The target is a DUF4248 domain-containing protein from Cyclobacteriaceae.

Target sequence: MAKRERSVIYAKDIMKITGRSKTYAYGLLKKIKAFFSKDNHQLVTIDEYARFHGIPVEKVMEYL

Starting antibody Fv, with heavy (HC) and light (LC) chains each numbered sequentially: VH: QVQLVQSGAEVKKPGASVKVSCKASGYTFDDHKINWVRQAPGQGLEWMGEINPEFDYTYYDEKFQGRVTMTRDTSISTAYMELSRLRSDDTAVYYCARSDYGSGNSLAYWGQGTTVTVSS VL: DIQMTQSPSFLSASVGDRVTITCRASQSINNFLAWYQQKPEKAPKRLIYKASSLQSGVPSRFSGSGSGTEFTLTISSLQPEDFATYYCQQLNSKPYTFGQGTKLEIK

Modelled complex:
């Protein structure tokens, strides 16, 4: 059975991946949006998170 | 003040290994990737690879696969690059440099460089 | 791998000249390009990031332009301290390759 694909990463996911605070996670999302020249209301994708950190999407999915 | 301070110059014989250290200060070490870049005498810059210290994840240029190992020790904010089976054409200055996320991962902060000379 | 080709490889110019250095990518890199200046026996210094953004503390006579596959670094009025070697680097996909460099010398 094909695994259901997630496309978006939220602050709670970052907290789970890194073990860091909610404040860190919201701050990181802000930095990723700036990296990709996105507005604050736009969502961050798993692909964007992976590219920002220089790791494969598959690696990110292992933590989720 | 972000600083990257590298270990001192090394002289090695062909077939040996060298391990260069890069001690970071002035920022949270785990928050930024460390790149390794070398420059042979009179030559251009050559990107070797990077390490993401938070995930302990490395990517090496294929040219160095099997000979390079990049590691880190987060307790002392230090990254390492080890190059094995040295050849004379590995003679170069080796730099560590920190990615700058606000600038698309370009390299704003560089170590002073470590000269590695490989000769018989 | 994305190849980065700089032109010219060597440039001789006078103080006050307008200088343009070109960097061409073998495939699109969007705006993920940086320019560095390197003086002898020194680490490179970042001048421009994301193709056109000027690094804080870098004189405004330096500017960058371009997107996709063709990029330029311009020095509008060359100063004595600008004689150095210049490198572009793509940051779109790994390996993050550099151009071969452009050595800028005083005429």
């Amino acid at each position: 059975m094909a695994k259901r694909e997630r496309s978006v990463i939220y602050a709670k996911d970052i907290m789970k991946i890194t073990g860091r605070s909610k404040t860190y996670a919201y701050g990181l999302l802000k930095k990723i949006k700036a990296f990709f020249s996105k507005d604050n209301h736009q969502l961050v994708t798993i692909d964007e998170y992976a590219r920002f950190h220089g790791i494969p999407v598959e690696k990110v999915m292992e933590y989720l | 003040q972000v600083q990257l301070v590298q270990s001192g110059a090394e002289v090695k014989k062909p077939g040996a290994s060298v391990k260069v250290s890069c001690k970071a200060s002035g920022y949270t070490f785990d928050d930024h990737k460390i790149n390794w870049v070398r420059q042979a005498p009179g030559q251009g810059l050559e990107w070797m690879g990077e390490i993401n210290p938070e995930f302990d994840y490395t990517y090496y240029d294929e040219k160095f696969q099997g000979r390079v190992t990049m590691t880190r020790d987060t307790s002392i904010s230090t990254a390492y690059m080890e190059l094995s089976r040295l050849r004379s054409d590995d003679t170069a200055v080796y730099y560590c440099a920190r990615s700058d996320y606000g600038s698309g991962n370009s390299l704003a902060y560089w170590g002073q460089g470590t000269t590695v000379t490989v000769s018989s | 791998d994305i190849q980065m080709t700089q032109s010219p490889s060597f440039l001789s110019a006078s103080v006050g000249d307008r200088v343009t250095i070109t960097c061409r990518a073998s495939q699109s890199i969007n705006n993920f390009l940086a320019w560095y200046q390197q003086k002898p026996e020194k680490a490179p210094k970042r001048l421009i990031y994301k193709a056109s953004s000027l690094q804080s503390g870098v004189p405004s006579r330096f500017s960058g332009s371009g997107s996709g596959t063709e990029f330029t670094l311009t020095i509008s009025s060359l100063q004595p301290e600008d004689f150095a070697t210049y490198y572009c680097q793509q940051l779109n996909s790994k390996p993050y390759t550099f151009g071969q460099g452009t050595k800028l010398e005083i005429k």

All structures and binding outcomes here are computed predictions, and none comes from an experiment.

The first mutant is HC E50R + LC K94N. HC Glu50 only grazes target Gly54, while LC Lys94 hydrogen bonds to that glycine's backbone. Predicted binding is essentially unchanged, so the starting design remains the parent sequence. HC Arg50 stays at the edge of contact, and LC Asn94 has no stable partner. The lysine's bond may be dispensable, unless the two substitutions offset each other.

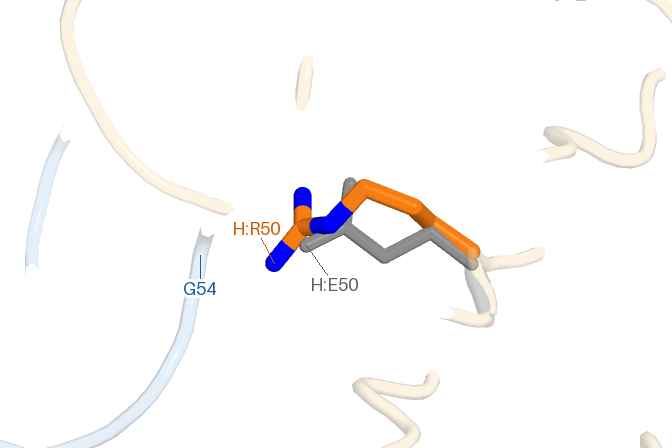
HC E50R beside target Gly54, with the old side chain in gray, the new one in orange and the target in blue. These views use one predicted model apiece and draw its polar contacts as dashes; the text counts only contacts that most of the models share.

In HC D31R + HC F55G, the original aspartate forms a salt bridge with target Arg20, and the phenylalanine rests against target Ile17, His53, Ile55 and Tyr63. The result is a large predicted loss. No reliable binding geometry emerges, but both substitutions are plausible causes: one sets a positive charge opposite another, and the other strips the ring from a mostly hydrophobic patch.

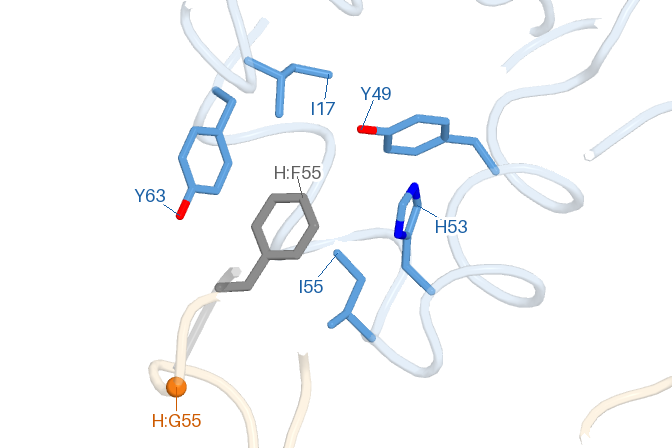
HC F55G, placed on the parent's pose, with target Ile17, Tyr49, His53, Ile55 and Tyr63.

HC Y101V + HC G104S alters CDR-H3, where the tyrosine lies against target Phe52 and the glycine brushes target Phe35. A large loss is predicted, and the complex cannot be modelled with confidence. Short, branched valine may not reach its aromatic partner, and serine may crowd or constrain the loop.

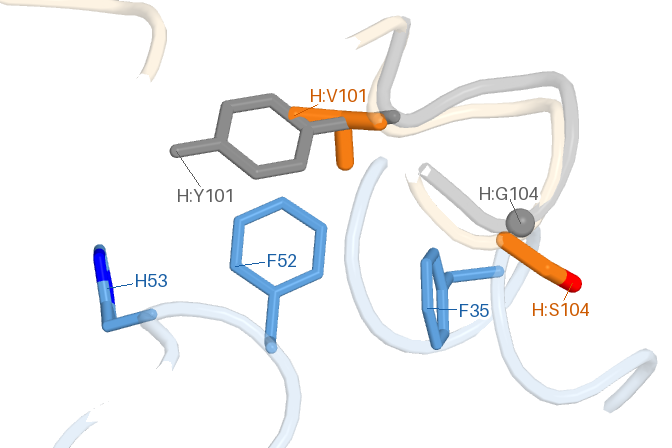
HC Y101V + HC G104S, overlaid on the parent's pose, near target Phe35, Phe52 and His53.

Next comes HC E54Q + HC Y101M + HC N105Q. The glutamate pairs with target Arg20, while the tyrosine and asparagine meet target Phe52 and Phe35, respectively. This mutant shows a predicted loss. Its placement on the target is uncertain, so the new contacts are unknown. Neutralizing the glutamate gives up a salt bridge, although either CDR-H3 substitution could also contribute.

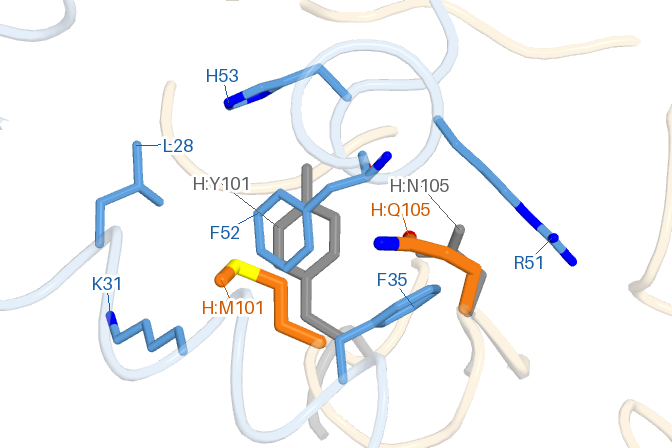
HC Y101M + HC N105Q on the parent's pose, with target Leu28, Lys31, Phe35, Arg51, Phe52 and His53.

HC Y101L + HC N105G + LC K94Y replaces the residues that contact target Phe52, Phe35 and the Gly54 backbone, in that order. It brings a predicted gain and becomes the parent sequence. HC Leu101 keeps the contact with target Phe52, HC Gly105 just skims target Phe35, and LC Tyr94 lies against target Gly54 in place of the hydrogen bond. Elsewhere, LC Lys50 picks up a hydrogen bond to target Ser37. A slimmer CDR-H3 may let the surfaces settle together, with leucine still supplying a nonpolar partner for the ring, but no single substitution can be credited.

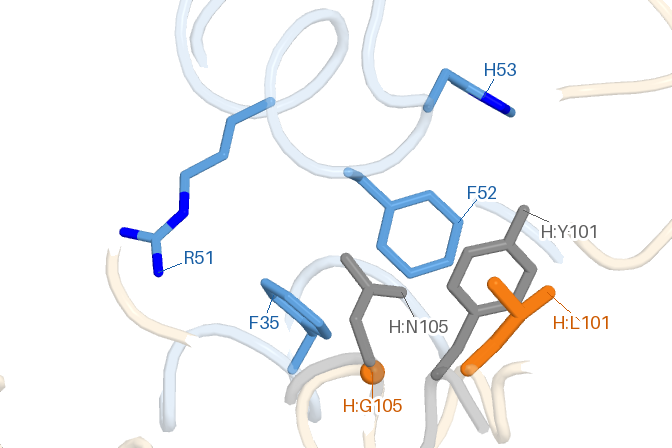
HC Y101L + HC N105G with target Phe35, Arg51, Phe52 and His53.

HC F55W + HC Y57L changes two aromatic residues in CDR-H2. The phenylalanine covers target Ile17, His53 and Ile55, and the tyrosine covers target Ile55, Pro56 and Lys59. The predicted loss is large, with no dependable model of the complex. Both replacements are hydrophobic, which suggests that shape matters too: tryptophan may be too bulky, or leucine too short.

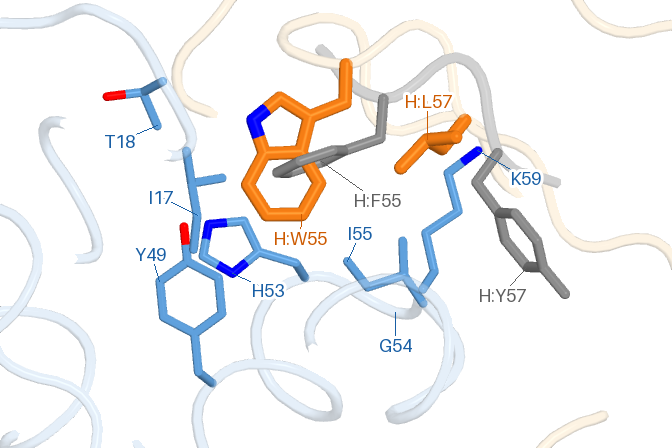
HC F55W + HC Y57L with target Ile17, Thr18, Tyr49, His53, Gly54, Ile55 and Lys59.

In HC H32Y + HC Y59H, neither original residue has a lasting contact with the target. The pair yields a predicted gain, and both substitutions enter the parent sequence. HC His59 now hydrogen bonds to the backbone of target Gly54. HC Tyr32 lightly touches target Lys31, against which HC Leu101 also comes to rest. Histidine probably places a polar ring nitrogen at a distance that suits the backbone, although the added packing may matter as well.

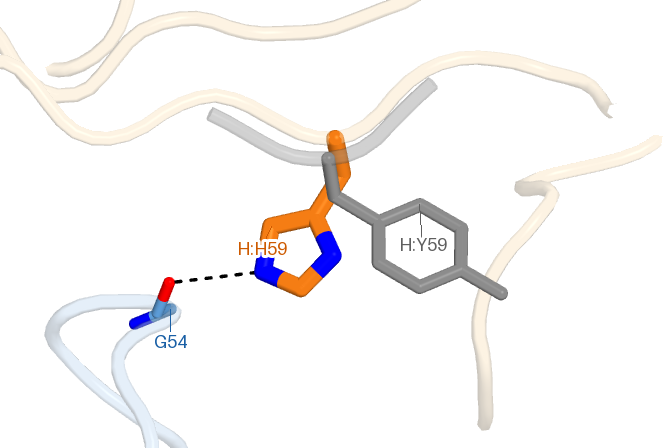
HC Y59H beside target Gly54.

LC S93N + LC Y96H changes two CDR-L3 residues that likewise have no regular partner on the target. A gain is predicted, and this mutant becomes the parent sequence. Neither new side chain makes a steady contact, so the contacts do not explain the result. An effect on loop shape or chain pairing is possible.

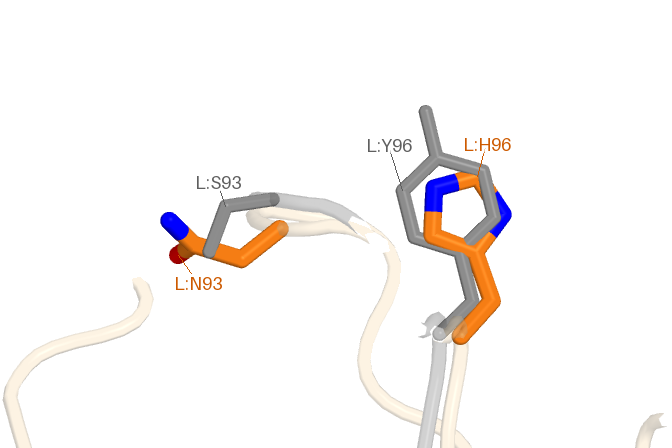
LC S93N + LC Y96H, with no target residue near enough to show.

Consider HC H59Y + HC L101Y + LC Y94R. The histidine bonds to the backbone of target Gly54, the leucine meets target Lys31 and Phe52, and the LC tyrosine rests on target Gly54. The outcome is a predicted loss. LC Arg94 both touches and hydrogen bonds to that glycine, and HC Tyr101 keeps the leucine's partners. However, HC Tyr59 disengages, and HC Lys33 loses its bond to the backbone of target Phe52. The two missing backbone bonds may outweigh the new one.

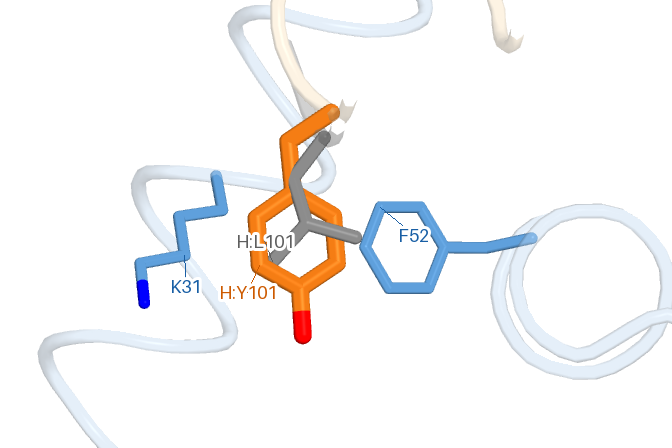
HC L101Y with target Lys31 and Phe52.

HC T58S + LC N30S exchanges two small polar residues that make no consistent contact with the target. Predicted binding holds level, and the parent sequence is kept. The serines find no partner either, as might be expected of conservative changes outside the contact surface.

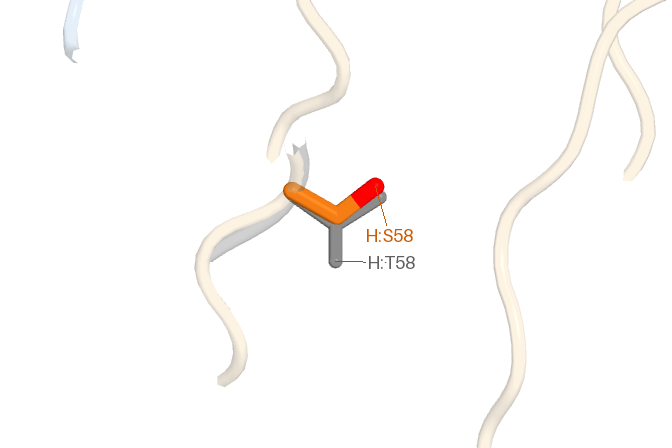
HC T58S, with no target residue close enough to draw.

In LC N92W + LC Y94N, the original asparagine grazes target Arg51 and the tyrosine lies against target Gly54. A large predicted loss follows. LC Trp92 presses against target Arg51 and bonds to it through its own backbone, but LC Phe32 loses contact with that arginine. LC Asn94 has no stable partner, and the bond from HC Lys33 to target Phe52 disappears. The tryptophan may make its contacts at its neighbors' expense, and removing the tyrosine may add to the cost.

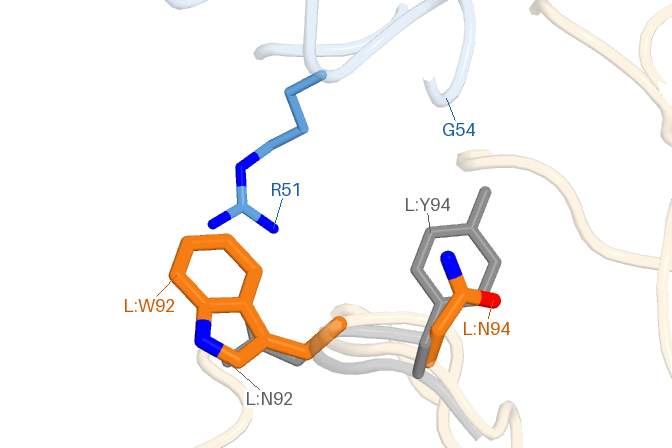
LC N92W + LC Y94N with target Arg51 and Gly54.

HC H59Y + HC L101Y again replaces the histidine bonded to target Gly54 and the leucine against target Lys31 and Phe52, now with LC Tyr94 left in place. Here the predicted loss is large. HC Tyr59 makes no steady contact, and HC Tyr101 retains only target Phe52, so the lost bond and reduced packing are likely causes. The same pair fares less badly alongside LC Y94R, which suggests that the arginine partly compensates by bonding to target Gly54.

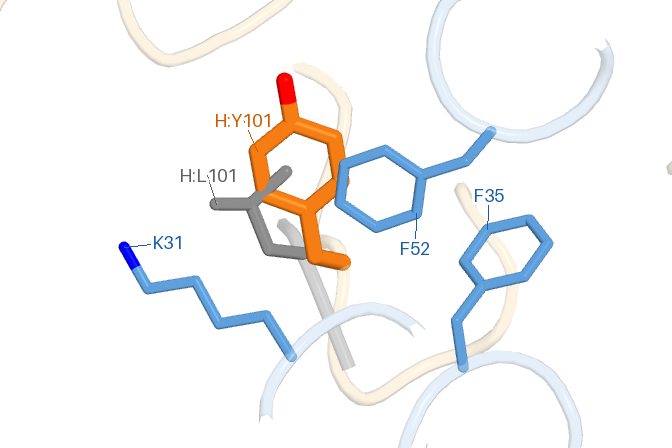
HC L101Y with target Lys31, Phe35 and Phe52.

HC D31F + HC K33R + HC N52T involves three polar contacts. The aspartate pairs with target Arg20, the lysine bonds to the backbone of target Phe52 while leaning on target His53, and the asparagine bonds to that histidine's backbone. Together they give a large predicted loss. HC Thr52 preserves its hydrogen bond, but HC Arg33 keeps only the packing, and HC Phe31 lies against target Arg20 and Tyr24. The new aromatic contact apparently cannot make up for a salt bridge and a backbone bond.

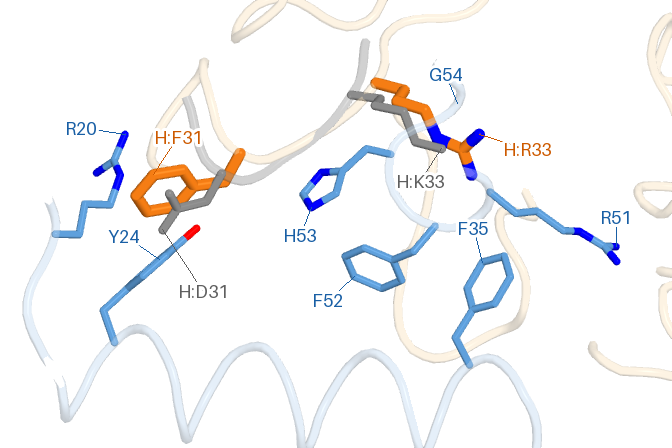
HC D31F + HC K33R with target Arg20, Tyr24, Phe35, Arg51, Phe52, His53 and Gly54.

In HC Y57R + HC G104F + LC N31S, the tyrosine sits on target Ile55 and Pro56, while the glycine and asparagine skim target Phe35 and Ser37, respectively. The prediction is a large loss, with no trustworthy bound arrangement. Arginine is probably a poor match for the nonpolar pair, and phenylalanine may not fit where there was no side chain.

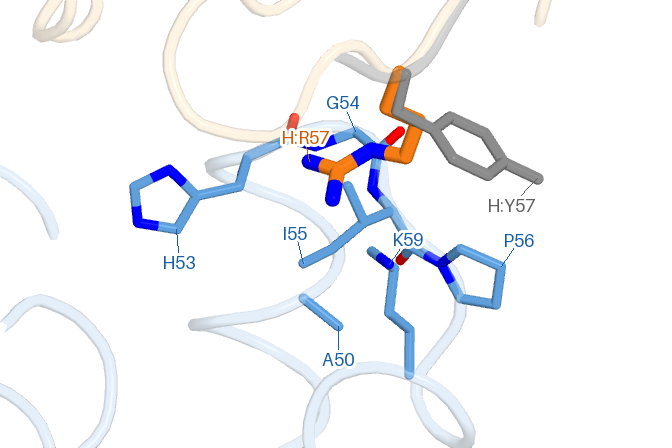
HC Y57R, set on the parent's pose, with target Ala50, His53, Gly54, Ile55, Pro56 and Lys59.

HC D31Y + HC N52V revisits the aspartate paired with target Arg20 and the asparagine bonded to the backbone of target His53. This mutant incurs a large predicted loss, and its contacts cannot be assigned with confidence. Chemistry offers a likely reason, since tyrosine lacks the negative charge and a valine side chain cannot form hydrogen bonds.

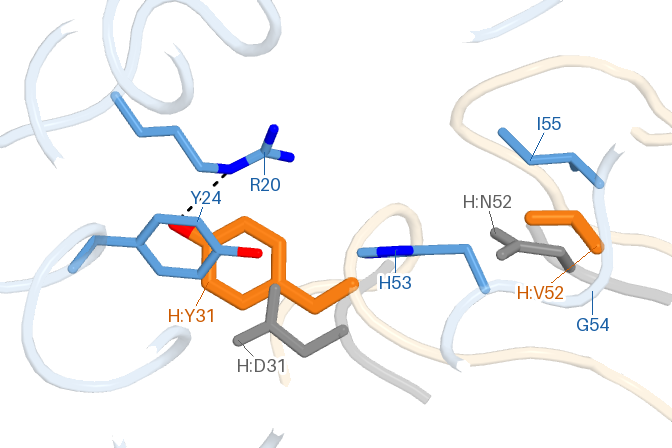
HC D31Y + HC N52V with target Arg20, Tyr24, His53, Gly54 and Ile55.

Now take HC F55M + HC G105F + LC N92A. The phenylalanine nestles among target Ile17, His53, Ile55, Lys59 and Tyr63, the glycine brushes target Phe35, and the asparagine brushes target Arg51. A large loss is predicted, and the binding geometry is unresolved. Flexible methionine may fill the patch less well than a flat ring, while the added bulk in CDR-H3 may hold the surfaces apart.

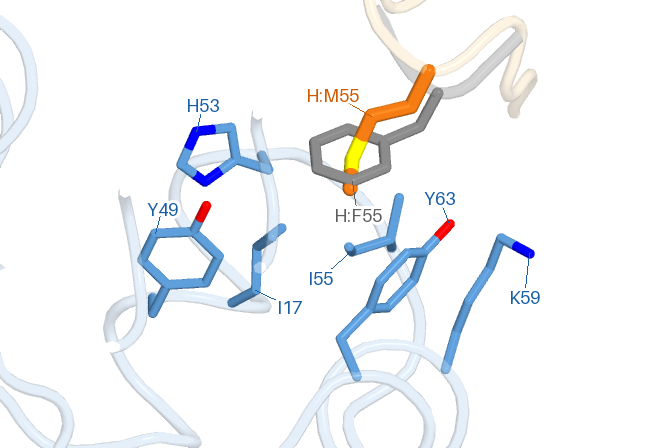
HC F55M with target Ile17, Tyr49, His53, Ile55, Lys59 and Tyr63.

In HC L101Y + LC H96F, the leucine contacts target Lys31 and Phe52, and the histidine has no steady target partner. The pair produces a predicted loss. HC Tyr101 keeps both contacts and LC Phe96 gains none, but LC Phe32 comes away from target Arg51. A small shift in how the antibody sits may be responsible, and either substitution could cause it.

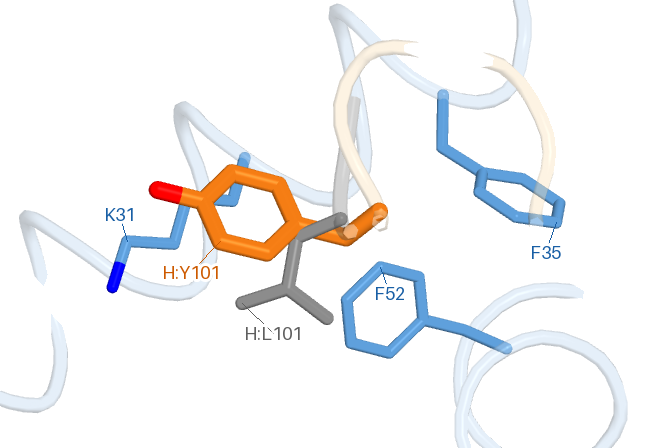
HC L101Y alongside target Lys31, Phe35 and Phe52.

HC E54K + HC F55Q changes adjacent CDR-H2 residues. In this parent sequence, the glutamate only lightly touches target Thr18, Arg20, Tyr24 and His53, while the phenylalanine fills the patch around target Ile17 and Ile55. The predicted loss is large, and no convincing complex is obtained. Lysine may be repelled by target Arg20, and polar glutamine probably suits the isoleucines poorly.

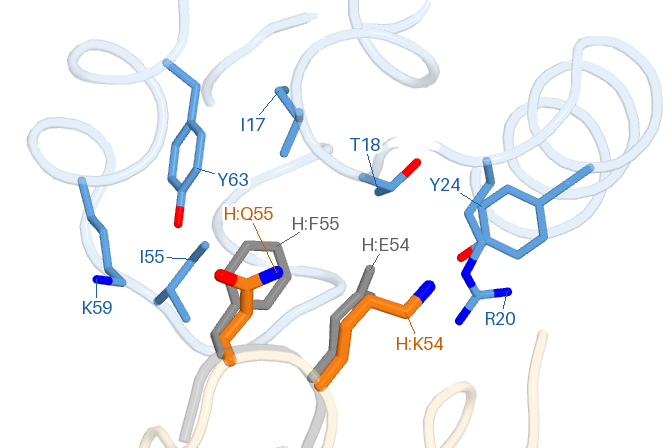
HC E54K + HC F55Q on the parent's pose, with target Ile17, Thr18, Arg20, Tyr24, Ile55, Lys59 and Tyr63.

The best design overall carries HC H32Y + HC Y59H + HC Y101L + HC N105G + LC S93N + LC K94Y + LC Y96H. It shows a large predicted gain over the start, and its interface is modelled with moderate confidence.

Final sequence: VH: QVQLVQSGAEVKKPGASVKVSCKASGYTFDDYKINWVRQAPGQGLEWMGEINPEFDYTHYDEKFQGRVTMTRDTSISTAYMELSRLRSDDTAVYYCARSDLGSGGSLAYWGQGTTVTVSS VL: DIQMTQSPSFLSASVGDRVTITCRASQSINNFLAWYQQKPEKAPKRLIYKASSLQSGVPSRFSGSGSGTEFTLTISSLQPEDFATYYCQQLNNYPHTFGQGTKLEIK

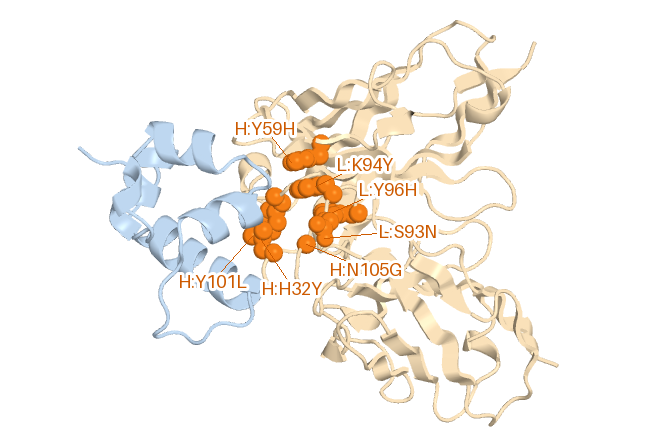
The whole final complex, with the target in pale blue, the binder in pale orange and the side chains that differ from the start as orange spheres.

Against this target, the predictions favor nonpolar side chains of a particular shape: HC Phe55 on the patch around target Ile17 and Ile55, HC Tyr57 over target Ile55 and Pro56, and HC Leu101 against target Lys31 and Phe52. LC Tyr94 covers target Gly54, and LC Phe32, which is never varied, meets target Phe35 and Arg51.

They also favor an acidic HC Asp31 opposite target Arg20, and polar groups that reach the target's exposed backbone. HC Lys33, Asn52 and His59 bond to target Phe52, His53 and Gly54, respectively. LC Lys50 adds bonds to target Ala34, Phe35 and Ser37, and the backbone of LC Leu91 bonds to target Arg51. LC Asn93 and His96 are favored as a pair despite having no steady contact.

Because every mutant combines substitutions, advice on single positions remains an inference. With that caution, the predictions argue against replacing the rings at HC 55 and 57, removing the acid at HC 31, placing positive charge near target Arg20, restoring the tyrosines at HC 59 and 101, or putting bulky residues in place of HC Gly104 and Gly105.